# Side-chain substitutions in a minibinder against a B30.2/SPRY domain

The target was a B30.2/SPRY domain-containing protein from the bony fish group Osteoglossocephalai, and the sequence used may represent a single domain of it.

Target sequence: MSSSPRSDARDLTLDPNTAHRHLSLSEGNRKVIWVDEKQRYPDHPERFGNCEQVLCREGLSGPGPCYWEADWNGEWAVIGMAYKGISRTGGRKDCVLGYNRKSWSLESSNHSNTTWHNNNYTEFPVQSSPYYRVGVYLDWQAGILSFCRVSSNIRTHLHTFHTKFTEPLYPGFYVGSGSSVTLR

Its binding site combined aromatic residues (Trp76, Tyr99, His111, Trp116, Tyr121, Tyr174) with basic Arg92 and Lys93 and acidic Glu107 and Glu123. A 65-residue minibinder met this surface mainly through helix 4, with some help from helix 1.

Starting binder: RLRRRVMRLLKNPSFLRAMLEELDEEDRERLKFFAEYGDNVPEEVFIDFYLYFHDMLHRFFAKLQ

Structure prediction before any mutation:
Amino acid sequence: MSSSPRSDARDLTLDPNTAHRHLSLSEGNRKVIWVDEKQRYPDHPERFGNCEQVLCREGLSGPGPCYWEADWNGEWAVIGMAYKGISRTGGRKDCVLGYNRKSWSLESSNHSNTTWHNNNYTEFPVQSSPYYRVGVYLDWQAGILSFCRVSSNIRTHLHTFHTKFTEPLYPGFYVGSGSSVTLR
Amino acid sequence: RLRRRVMRLLKNPSFLRAMLEELDEEDRERLKFFAEYGDNVPEEVFIDFYLYFHDMLHRFFAKLQ
């Protein structure tokens, strides 16, 4: 079960048209870094304007399960999935991953992990050195979205969301100042 | 539980002083209001506060340990 879904993560790429101007993309659109100097991206209706976020180009849906991983570095990052219609320029609650009904996320730091959906959250303490790799499992047809920590190929389950998905889900990242995220 | 962690930070005089020193006058007043009343505000108001000071709060959470 665990070995097959991991290969699918290599097909994901970040969509430059969605990246907030404080985010720089590199490594063939597989790495995002928070930068102090605003990037000169062209205007785009899908670009996040009020939160330092970026989405992947690919929307994930059924019939089979999907699994992907991301590494984060720095003080904190948010790793999640969203419907394409998540707000790009509205109030921060409407655009930040997990803080609205169109998105689900894991907010991860060196000192805590918190899952978010629709303004609701669950906290999980960090017991040892923080894990920088997060795994995300999606069974769209079954309505299951799960987050786990990954260290030395061991996946530790954190939280599972059960809901009926009605649209494809796009992987996405909110990147804290001084932080970075890499798709693996 | 998140509110309790935030309020522990704001109720610590040394941390509150350090946070206030980073802020302009308007943001200092906002932070002081939550230090005093944050246990009792509606959840939506608390989450607006959390998102407003998001990056600073994460930096200071690291200092609680």

All structures and binding outcomes here were computed predictions, with no affinity measurements behind them. Each variant was made from, and compared with, the best design so far, called the reference.

## Along helix 4

R59K exchanged one basic residue for another at binder Arg59, which had no stable contact with the target. Once it was made, the binder was predicted to grip more loosely than the reference. No reliable bound structure emerged, and the contacts did not explain the loss.

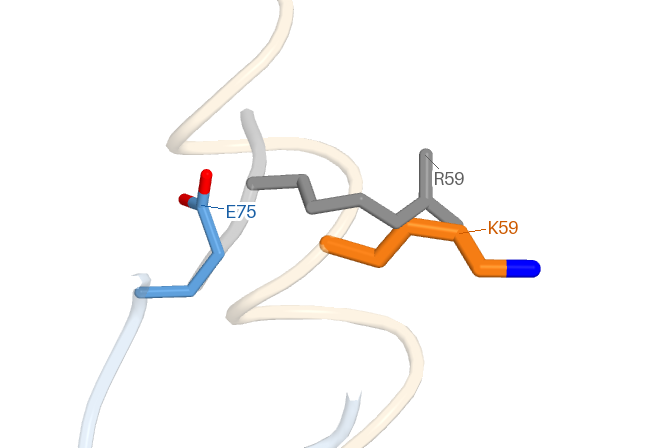
R59K near target Glu75, with the old side chain in gray, the new one in orange and the target in blue. In every panel, a dashed line is a polar contact in that particular model; some don't hold up in repeat predictions, and the text doesn't count them.

A62M lengthened binder Ala62, which rested against target His111. Predicted binding went down. The variant could not be placed with confidence, perhaps because methionine needed more room than this spot offered.

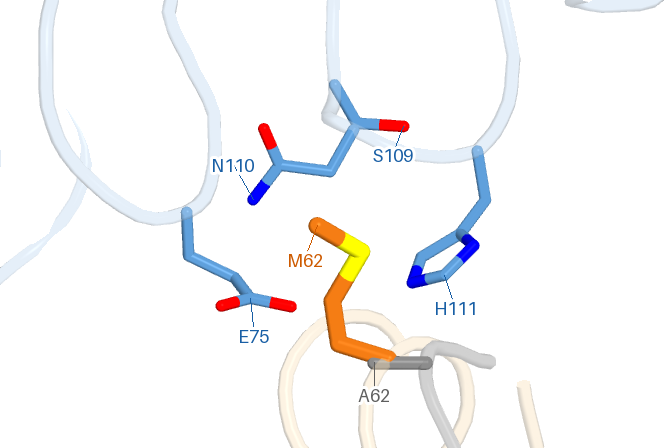
A62M laid onto the reference pose, with target Glu75, Ser109, Asn110 and His111.

I47T replaced binder Ile47, which lay against target Tyr99 and Asn119. This variant was expected to bind less avidly than the reference, and its binding mode was uncertain. Threonine keeps isoleucine's branching but is smaller and more polar, so it probably covered the tyrosine ring less well.

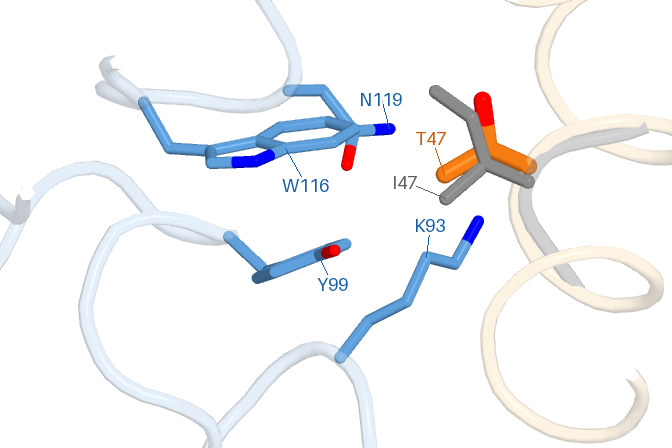
I47T laid onto the reference pose, with target Lys93, Tyr99, Trp116 and Asn119.

Y50R changed binder Tyr50, which hydrogen-bonded to target Glu107 and leaned on Trp116. Relative to the reference, modelled binding deteriorated, leaving no dependable complex. Arginine can pair with glutamate, but that possibility apparently did not make up for losing a rigid aromatic ring.

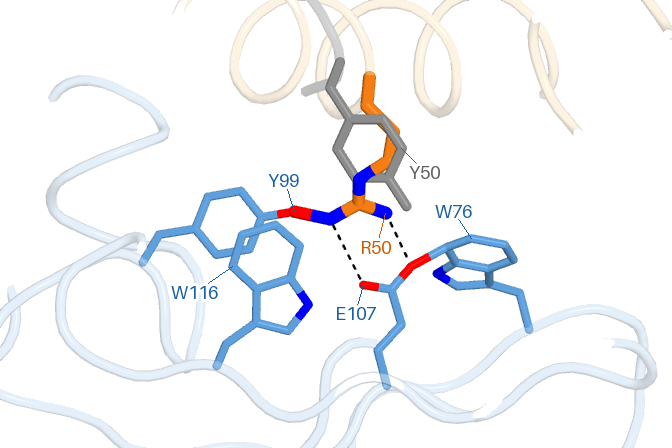
Y50R with target Trp76, Tyr99, Glu107 and Trp116.

R59P returned to binder Arg59, which lacked a steady partner on the target. With proline there, the predicted grip was looser than the reference's, and no clear pose was found. Proline lacks a backbone amide hydrogen and may have distorted the helix. Since lysine had also lost ground, arginine itself may have contributed something the contacts did not reveal.

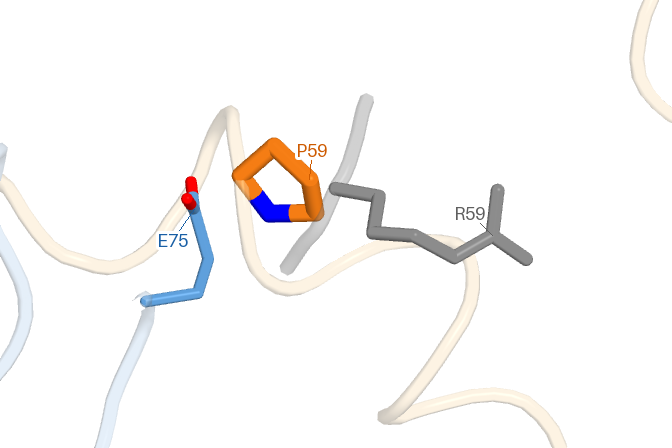
R59P laid onto the reference pose, near target Glu75.

L51Q put a polar amide in place of binder Leu51, which nestled against target Arg92, Lys93 and Tyr99. Computed binding stayed about level, and the reference was kept. Gln51 hydrogen-bonded to target Lys93 and the Asn118 backbone, and touched Tyr99 and Trp116. Among other shifts, binder Glu43 gained a hydrogen bond to target Tyr121, while binder Asp48 lost its salt bridge to Lys93 and binder Asp55 its hydrogen bond to Trp76. The gains and losses plausibly cancelled.

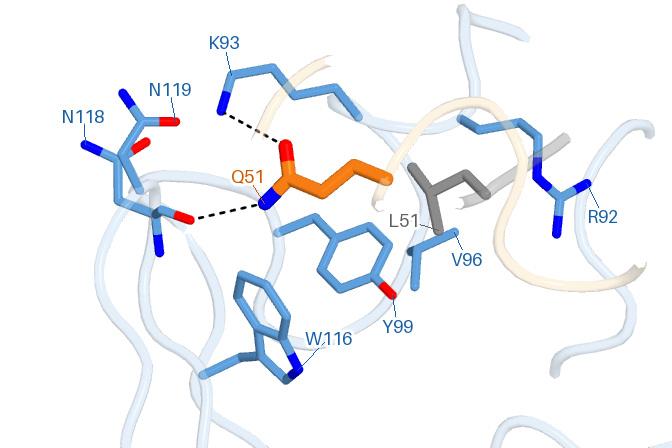
L51Q with target Arg92, Lys93, Val96, Tyr99, Trp116, Asn118 and Asn119.

Y50V shortened binder Tyr50, the partner of target Glu107 and Trp116. The resulting binder was expected to bind less avidly than the reference. It had no trustworthy placement, consistent with valine offering neither a hydrogen-bonding side chain nor a broad ring.

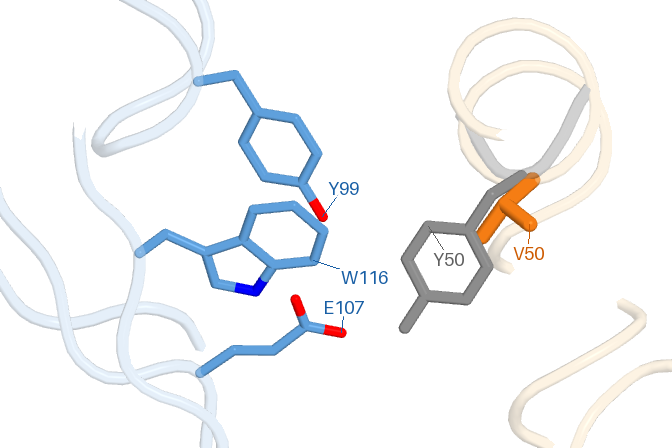
Y50V laid onto the reference pose, with target Tyr99, Glu107 and Trp116.

## Helix 3, behind the contact face

L31M altered binder Leu31, which made no lasting contact with the target. Predicted binding improved, and this variant became the reference. Met31 also stayed off the target, but binder His54 gained contacts with target Tyr99 and Glu107. The flexible methionine may have adjusted the binder's internal packing, although the contacts did not establish a cause.

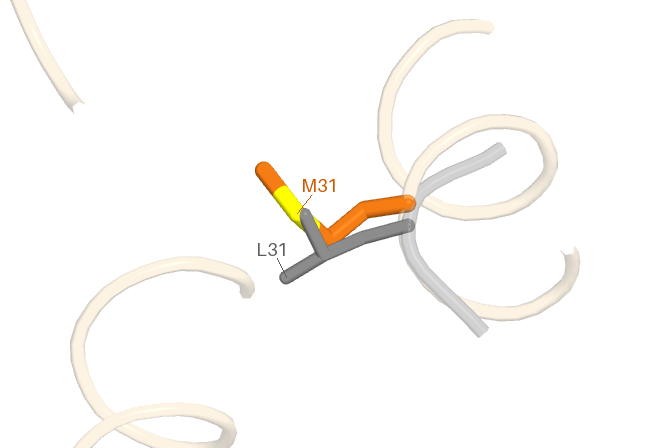
L31M, with no target residue close enough to be drawn.

## Opposite target Arg92 and Lys93

L51F enlarged binder Leu51, which now touched target Arg92, Lys93, Val96 and Tyr99 and made a backbone hydrogen bond to Arg92. Once it was made, the modelled grip was far looser than the reference's. Phe51 touched target Val96, Tyr99 and Trp116 but no longer Arg92 or Lys93, and binder His54 lost its newly gained contacts. Given that flexible glutamine had been tolerated earlier, the ring's rigid bulk was the likely problem.

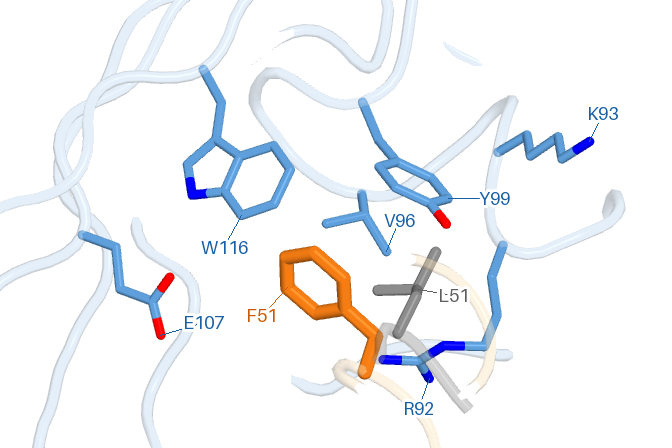
L51F with target Arg92, Lys93, Val96, Tyr99, Glu107 and Trp116.

D48P replaced binder Asp48, which formed a salt bridge with target Lys93. Predicted binding fell sharply, and no convincing complex remained. The substitution both removed a complementary charge and put proline into a helix, so either effect could have been responsible.

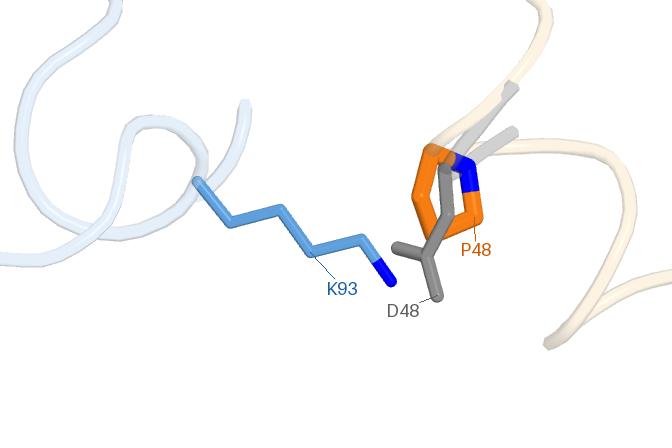
D48P laid onto the reference pose, with target Lys93.

## The ring side chains of helix 4

F61W enlarged binder Phe61, which only grazed target His111. This variant was expected to bind far more avidly than the reference and took its place, carrying L31M/F61W. Trp61 settled against His111, probably because its larger ring system spanned the gap. Binder His54 also changed partners, leaving target Tyr99 and Glu107 to hydrogen-bond with Arg92 and Tyr174, so part of the benefit may have arisen there.

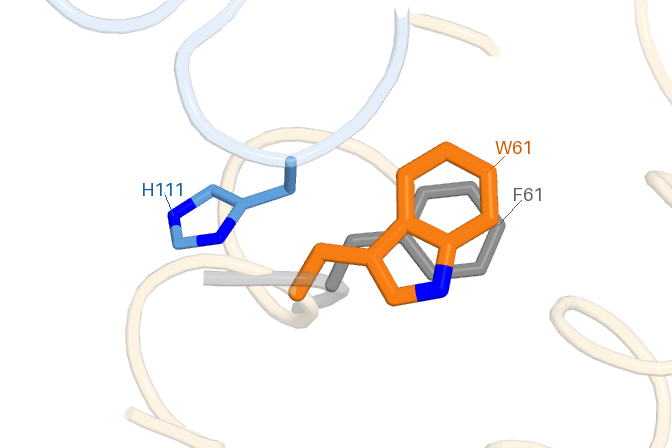
F61W with target His111.

H54E changed binder His54, which lay against target Trp76 and Tyr174 and hydrogen-bonded to Arg92 and Tyr174. Relative to the reference, computed binding deteriorated greatly, with no reliable pose. Glutamate might have attracted Arg92, but it gave up the ring and brought negative charge near target Glu107, both plausible costs.

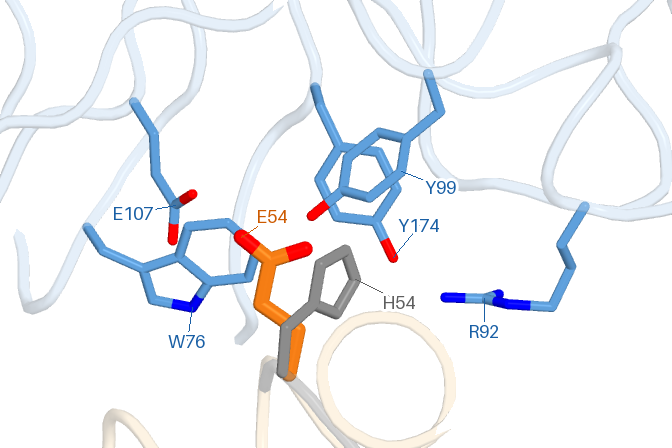
H54E laid onto the reference pose, with target Trp76, Arg92, Tyr99, Glu107 and Tyr174.

W61N swapped binder Trp61, seated against target His111, for a small amide. With this change, the binder was predicted to grip far more loosely, and its position on the target became uncertain. Together with the phenylalanine comparison, this suggested that a large aromatic surface mattered here.

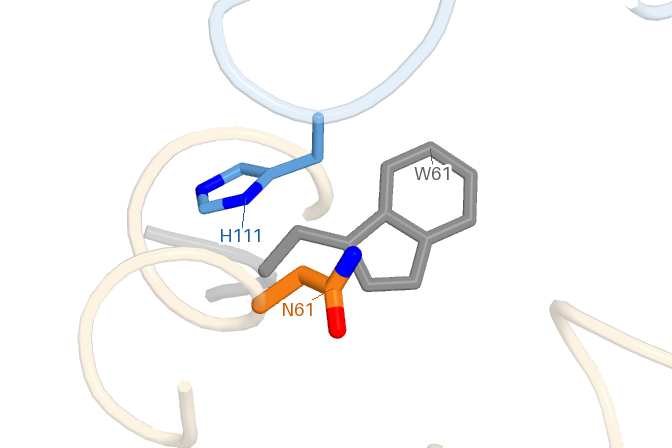
W61N with target His111.

Y50L replaced binder Tyr50, which touched target Trp116 and Glu107 and hydrogen-bonded to the latter. Modelled binding dropped steeply, and no well-defined complex was obtained. As with arginine and valine, the likely cause was the loss of tyrosine's ring and hydroxyl, though no variant separated their contributions.

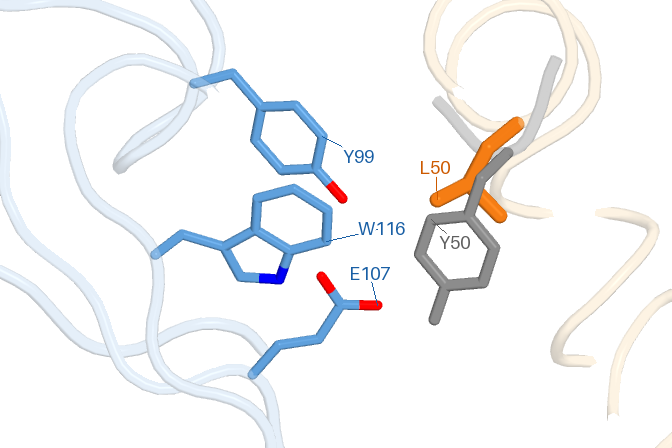
Y50L with target Tyr99, Glu107 and Trp116.

Y52R introduced a positive charge at binder Tyr52, which just brushed target Arg92. This variant was expected to bind more avidly and became the reference. Arg52 made no persistent target contact, so the interface did not explain the gain. Arginine may simply have suited a helical position outside the contact face better than tyrosine did.

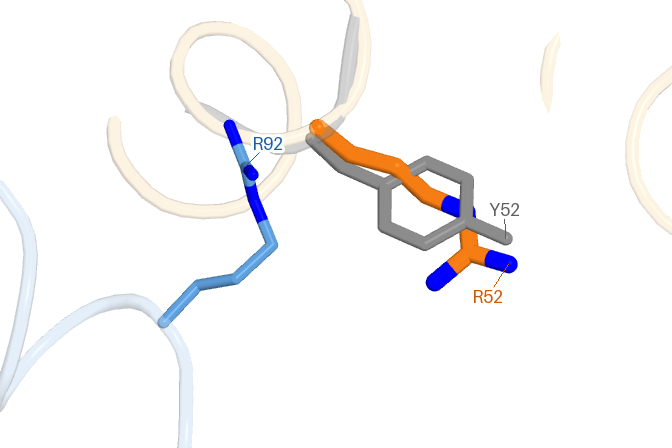
Y52R with target Arg92.

## The interface as a whole

The best design carried L31M/Y52R/F61W. It ranked far above the start in predicted binding, and its interface was modelled with confidence.

Final binder: RLRRRVMRLLKNPSFLRAMLEELDEEDRERMKFFAEYGDNVPEEVFIDFYLRFHDMLHRFWAKLQ

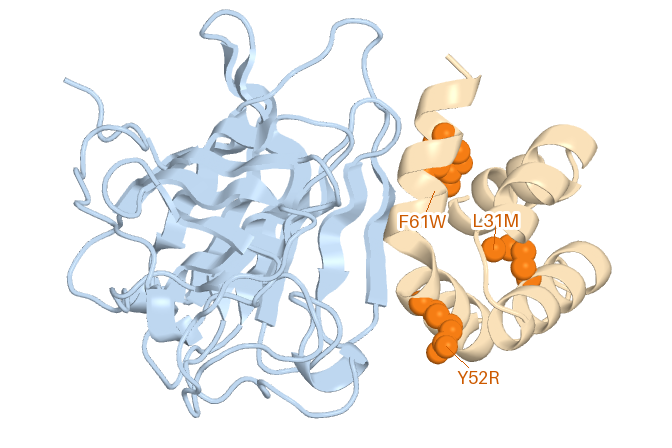
The final complex, with the target in pale blue, the binder in pale orange and the L31M/Y52R/F61W side chains as orange spheres.

The predictions favored an interface carried by binder helix 4. They preferred hydrophobic Ile47 against target Tyr99, aromatic Tyr50 linking Trp116 and Glu107, a hydrogen-bonding His54 ring among Trp76, Arg92 and Tyr174, and broad Trp61 against His111. Binder position 51 accepted leucine or glutamine. Binder Asp55 and His58 added hydrogen bonds, and Leu2 and Arg5 engaged target Glu123, but none of these four was varied. Away from direct contact, Met31 and Arg52 were favored.

The predictions argued against non-aromatic residues at binder positions 50 and 61, threonine at 47, phenylalanine at 51, glutamate at 54 and methionine at 62. They also favored keeping Asp48 and Arg59 over proline, and Arg59 even over the chemically similar lysine.